Interviewer: A phenylalanine sits on a loop between helices in our target, a CxxH/CxxC protein, facing the starting antibody Fv.

The target sequence: MNKVNITAHTYVCELPETIQNQIFQECKDTFKSLAFPVDIQEQLDNVKGCKMCDLEDTINVQKYYTK

The starting heavy and light chains: VH: QVQLVQSGAEVKKPGSSVKVSCKASGGSFYISLISWVRQAPGQGLEWMGGIFVMSGTTNYAQKFQGRVTITADESTSTAYMELSSLRSEDTAVYYCARRRLRLTAFGFWGQGTLVTVSS VL: DIVMTQSPDSLAVSLGERATINCKSSQSLLNDIMGKDFLAWYQQKPGQPPKLLIYWGSKLDSGVPDRFSGSGSGTDFTLTISSLQAEDVAVYYCQQSVSQTYTFGQGTKVEIK

What should we know first?

Designer: Every structure, gain, loss and tie here is a computed estimate, not a measurement. Numbering runs sequentially along each chain, and each step is compared with the parent sequence, the best so far.

Interviewer: We begin with heavy p.Ile31Val and p.Thr104Ser, plus light p.Met34Arg and p.Ser99Gly.

Designer: Heavy Ile31 rests against target Phe31, Cys50 and Asp54, while heavy Thr104 has no steady contact. Light Met34 and Ser99 graze target Ser33 and Ala35, respectively. The set is expected to help and becomes the parent sequence. Heavy Val31 meets target Leu55, and light Arg34 lies against target Asp29 and hydrogen-bonds to Thr30. That polar pairing may contribute, but no mutation is isolated.

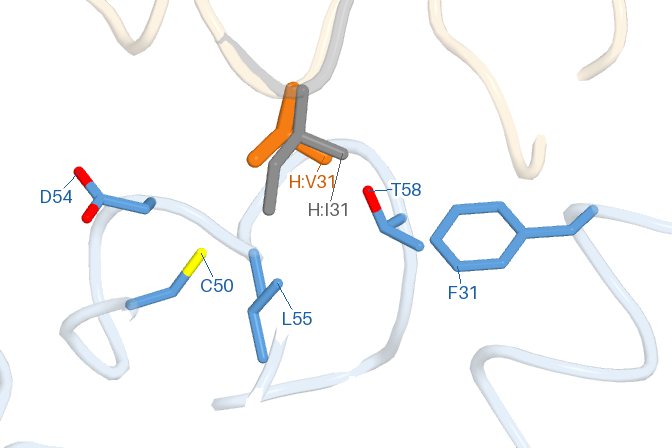
Heavy p.Ile31Val near target Phe31, Cys50, Asp54 and Leu55, with the old side chain gray, the new one orange and the target blue. Dashes in these pictures mark polar contacts in a single prediction; the text goes by what most predictions agree on, which may be fewer bonds.

Interviewer: What about heavy p.Ile51Pro, p.Phe52Ile and p.Ser55Tyr with light p.Tyr102Asp?

Designer: Heavy Ile51 skims target Phe36, the loop phenylalanine. Heavy Phe52 contacts target Phe31, Leu34 and Val38, heavy Ser55 meets that valine too, and light Tyr102 bonds to the target's Leu34 backbone. These mutations are expected to hurt badly. The pose shifts, and of the new residues only heavy Pro51 holds a steady contact, with target Phe36. Lost hydrophobic packing is a plausible cause.

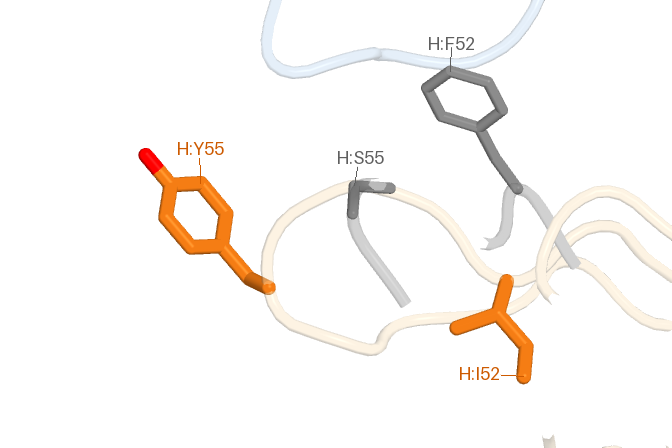
Heavy p.Phe52Ile and p.Ser55Tyr, with the old binder laid onto the new pose and no target residue close enough to draw.

Interviewer: And heavy p.Ser55Gly alone?

Designer: The serine leans on target Val38. Removing its side chain is expected to help, so the glycine stays. It only brushes target Glu42, Gln43 and Asn46, but heavy Met54 gains target Val47. Glycine's flexibility may let the loop settle, although polar contacts with target Asn46 and Asp57 disappear.

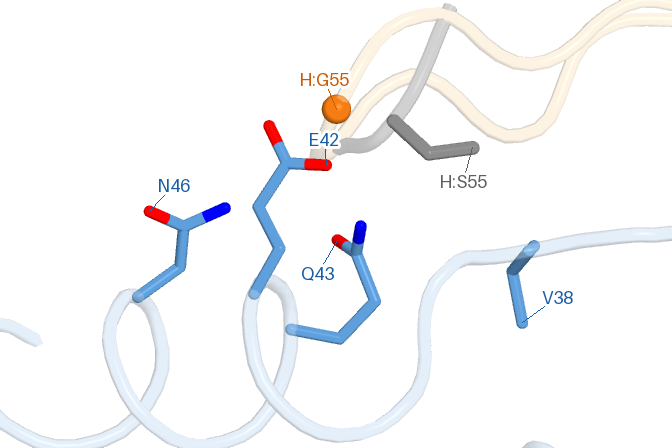
Heavy p.Ser55Gly beside target Val38, Glu42, Gln43 and Asn46.

Interviewer: Suppose that glycine changes, with heavy p.Gly55Glu?

Designer: From a residue just skirting target Glu42, Gln43 and Asn46, this is expected to hurt greatly. The glutamate hydrogen-bonds to target Gln43 and the Asp39 backbone, but brings its negative charge near Glu42. Repulsion and lost flexibility probably outweigh the bonds.

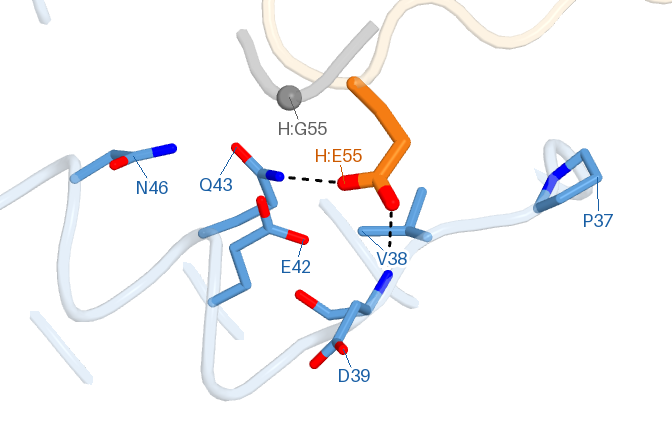
Heavy p.Gly55Glu among target Val38, Asp39, Glu42 and Gln43.

Interviewer: How do heavy p.Phe106Leu and light p.Tyr102Leu fare?

Designer: Heavy Phe106 has no lasting target contact, while light Tyr102 touches target Phe36 and bonds to the Leu34 backbone. The pair is expected to help and is carried forward. Neither leucine steadily touches the target, but heavy Phe52 and Thr57 gain contact with target Phe36. The benefit may be indirect repacking, and I can't assign it to either mutation.

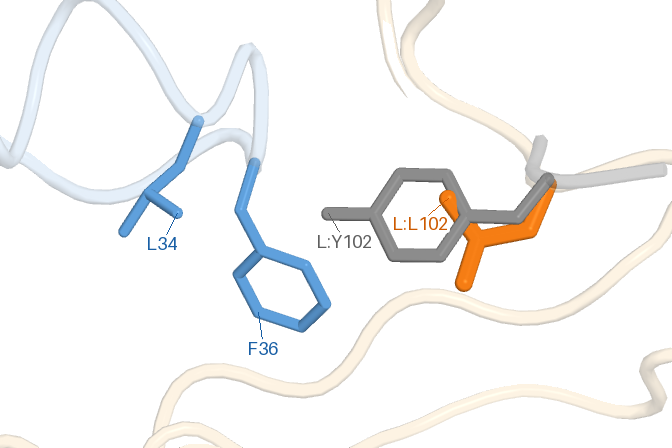
Light p.Tyr102Leu near target Leu34 and Phe36.

Interviewer: What does heavy p.Arg99Leu do?

Designer: The arginine lies along target Leu34 and hydrogen-bonds to its backbone. Leucine is expected to hurt. It hardly reaches that residue, and its side chain cannot donate a hydrogen bond, so arginine's length and polar tip both seem useful.

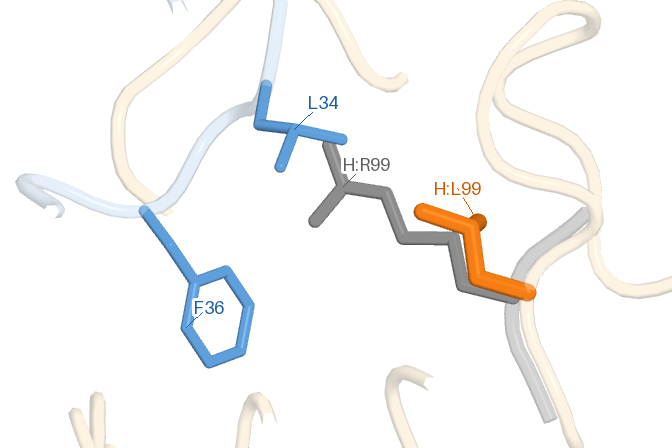
Heavy p.Arg99Leu beside target Leu34 and Phe36.

Interviewer: Take heavy p.Phe52Leu with light p.Arg34Met.

Designer: Heavy Phe52 now nestles against target Phe31, Phe36 and Val38, and light Arg34 bonds to target Thr30. Together, the mutations are expected to hurt severely. Heavy Leu52 makes only glancing contacts, and light Met34 touches target Asp29 and Ser33 without the bond. Either loss could be responsible.

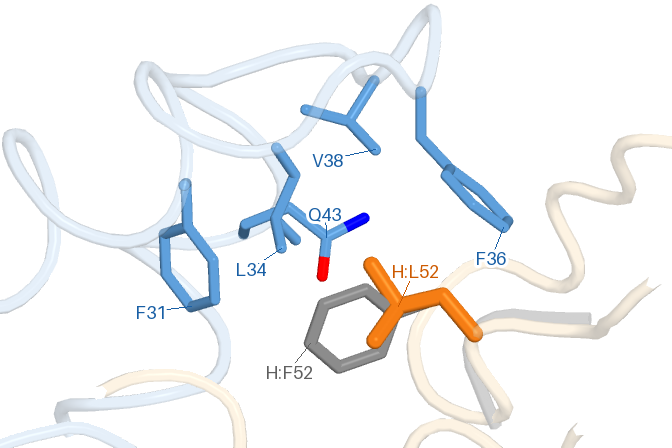
Heavy p.Phe52Leu facing target Phe31, Phe36, Val38 and Gln43.

Interviewer: And heavy p.Asn59Ile?

Designer: The asparagine sits against target Phe36 and Pro37. The swap is expected to hurt, though isoleucine keeps those neighbors. Heavy Met54 loses its backbone bond to target Gln43, but the contacts give no clear explanation.

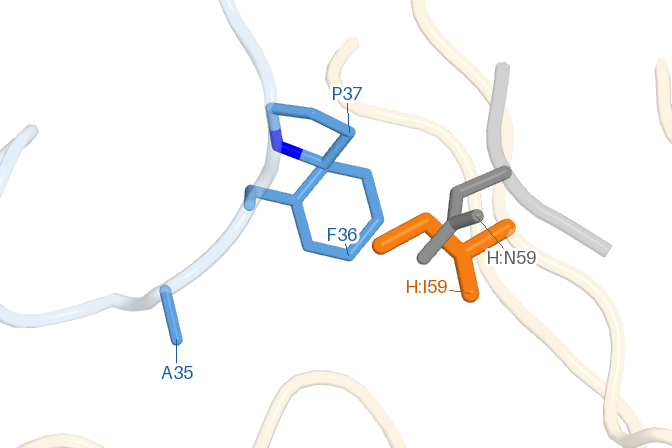
Heavy p.Asn59Ile by target Ala35, Phe36 and Pro37.

Interviewer: What happens with heavy p.Phe52Tyr?

Designer: That adds a hydroxyl to the ring contacting target Phe31, Phe36 and Val38. It is expected to hurt a great deal. Tyrosine keeps those partners and adds target Gln43, but heavy Met54 loses target Phe31, and heavy Arg99 its bond to target Leu34. The hydrophobic patch may have little room for a polar extension.

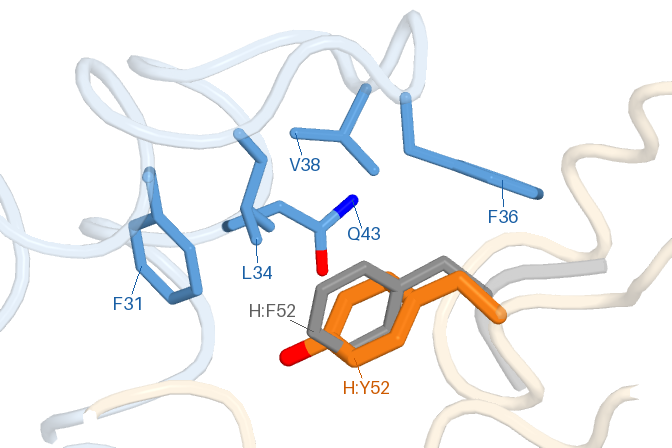
Heavy p.Phe52Tyr against target Phe31, Phe36, Val38 and Gln43.

Interviewer: Consider heavy p.Phe52Val, p.Asn59Val and p.Arg99Trp with light p.Gln100Ile.

Designer: Heavy Phe52 covers that patch, heavy Asn59 meets target Phe36 and Pro37, heavy Arg99 bonds to target Leu34, and light Gln100 grazes target Ala35. This combination is expected to hurt substantially. Heavy Val52 retains only target Phe36, and heavy Trp99 touches target Leu34 without bonding. The other positions keep their partners. The losses fit earlier steps, though blame cannot be apportioned.

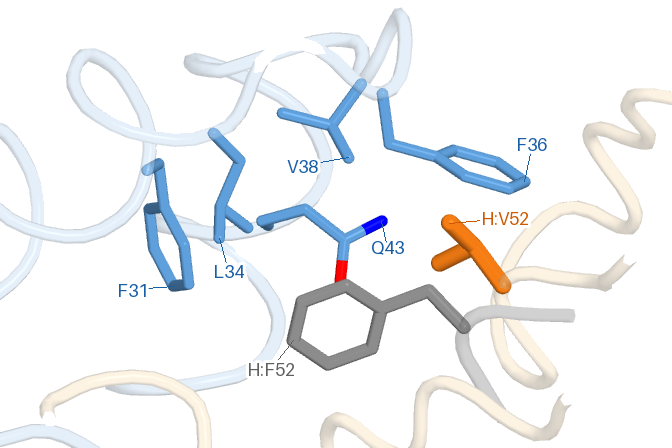
Heavy p.Phe52Val near target Phe31, Leu34, Phe36 and Val38.

Interviewer: How about heavy p.Thr57Ile?

Designer: Threonine touches target Phe36 and Val38. Isoleucine is expected to hurt considerably, even though it keeps both and adds target Pro37. The contacts don't account for this, but extra bulk or the missing hydroxyl might.

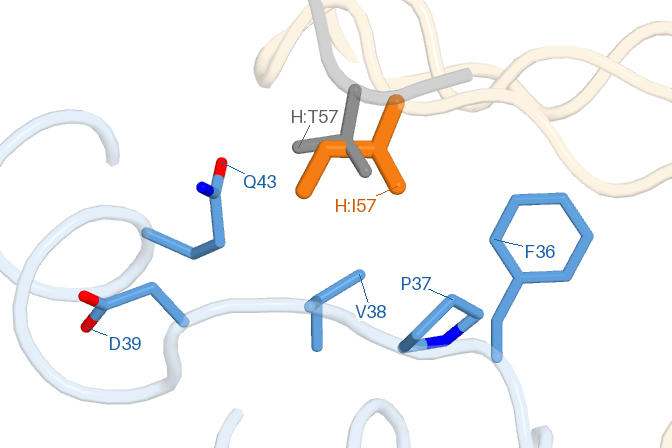
Heavy p.Thr57Ile alongside target Phe36, Pro37 and Val38.

Interviewer: And heavy p.Ser28His with light p.Arg34Leu?

Designer: Heavy Ser28 rests on target Asp54, and light Arg34 has its bond to target Thr30. The pair is expected to hurt markedly. Heavy His28 gains a hydrogen bond to target Asp54, while light Leu34 meets target Asp29 and Ser33 instead of Thr30. Removing this arginine again accompanies a large decline, suggesting it matters, though it is never changed alone.

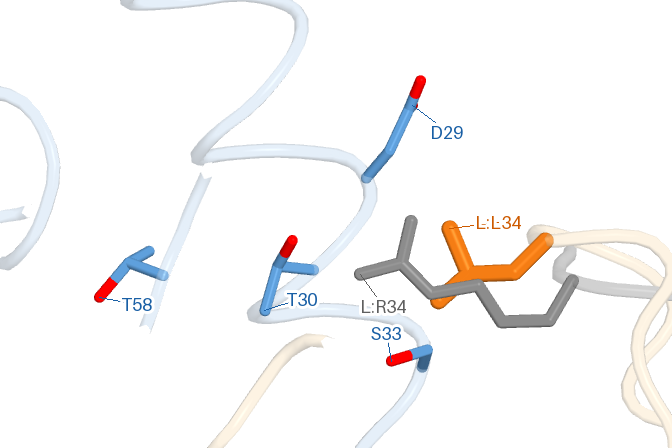
Light p.Arg34Leu near target Asp29, Thr30 and Ser33.

Interviewer: What comes of heavy p.Leu101His?

Designer: Leucine contacts target Leu34 and Asp57, bonding to the latter through its own backbone. Histidine is expected to hurt sharply. It touches target Thr30, Leu34 and Thr58, leaving Asp57. A polar ring may fit less well beside the target's leucine.

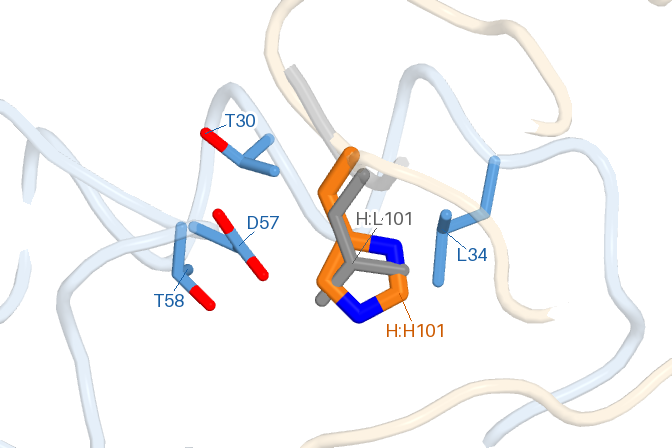
Heavy p.Leu101His among target Thr30, Leu34, Asp57 and Thr58.

Interviewer: And heavy p.Tyr30Arg?

Designer: The tyrosine lies against target Cys50. Arginine is expected to make little difference, so the parent sequence stands. It keeps that contact and bonds to the target's Asn46 backbone, while heavy Met54 loses packing against target Phe31 and Gln43. These effects may cancel.

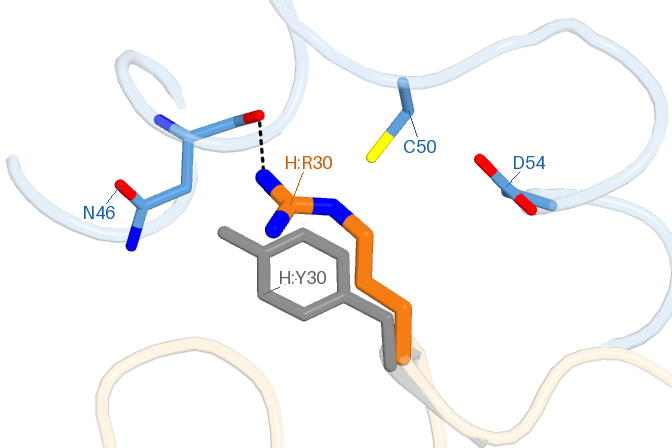
Heavy p.Tyr30Arg beside target Asn46, Cys50 and Asp54.

Interviewer: What of heavy p.Leu33Gly, p.Thr57Leu and p.Leu101Gly with light p.Phe38Arg?

Designer: Heavy Leu33 and Thr57 both touch target Phe36, heavy Leu101 contacts target Leu34 and Asp57, and light Phe38 meets target Ser33. The set is expected to hurt drastically. No reliable pose emerges, so new contacts can't be described. Stripping several hydrophobic side chains may remove too much support.

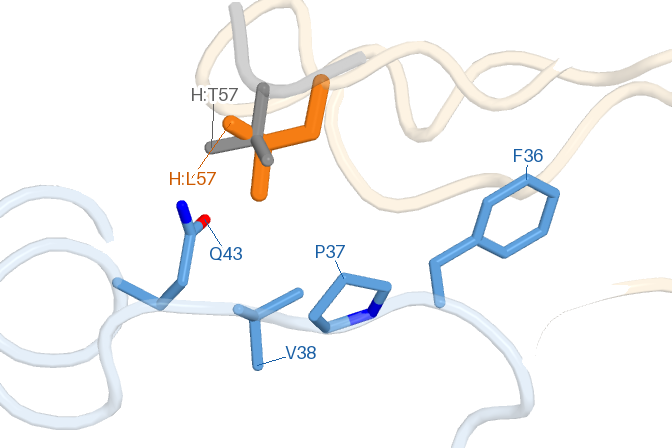
Heavy p.Thr57Leu with target Phe36, Pro37, Val38 and Gln43.

Interviewer: Which design comes out best overall?

Designer: The one carrying heavy p.Ile31Val, p.Ser55Gly, p.Thr104Ser and p.Phe106Leu, with light p.Met34Arg, p.Ser99Gly and p.Tyr102Leu. It is predicted to be far better than the start, with a confidently modelled interface.

Its chains are: VH: QVQLVQSGAEVKKPGSSVKVSCKASGGSFYVSLISWVRQAPGQGLEWMGGIFVMGGTTNYAQKFQGRVTITADESTSTAYMELSSLRSEDTAVYYCARRRLRLSALGFWGQGTLVTVSS VL: DIVMTQSPDSLAVSLGERATINCKSSQSLLNDIRGKDFLAWYQQKPGQPPKLLIYWGSKLDSGVPDRFSGSGSGTDFTLTISSLQAEDVAVYYCQQSVGQTLTFGQGTKVEIK

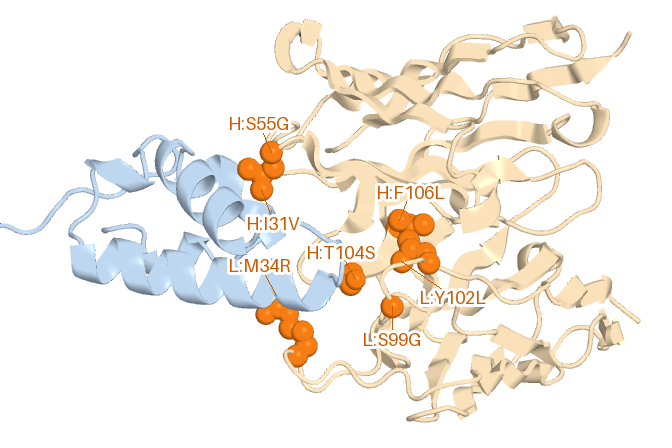
The whole final complex, target pale blue and binder pale orange, with side chains that differ from the start as orange spheres.

Interviewer: So what does this target want from a binder?

Designer: The predictions favor hydrophobic cover for target Phe31, Phe36 and Val38, centered on phenylalanine at heavy 52 and supported by heavy Leu33 and Met54. Nearby, they prefer glycine at heavy 55 and the modest polar side chains of heavy Thr57 and Asn59. They favor heavy Arg99 bonding to the target's Leu34 backbone, heavy Leu101 beside target Leu34 and Asp57, and probably light Arg34 reaching target Thr30. Heavy 30 accepts tyrosine or arginine.

They argue against negative charge near target Glu42, tyrosine at heavy 52 and probably smaller residues there, and isoleucine at heavy 57 or 59. Around the target's Phe36 loop, fit appears to matter more than added contact.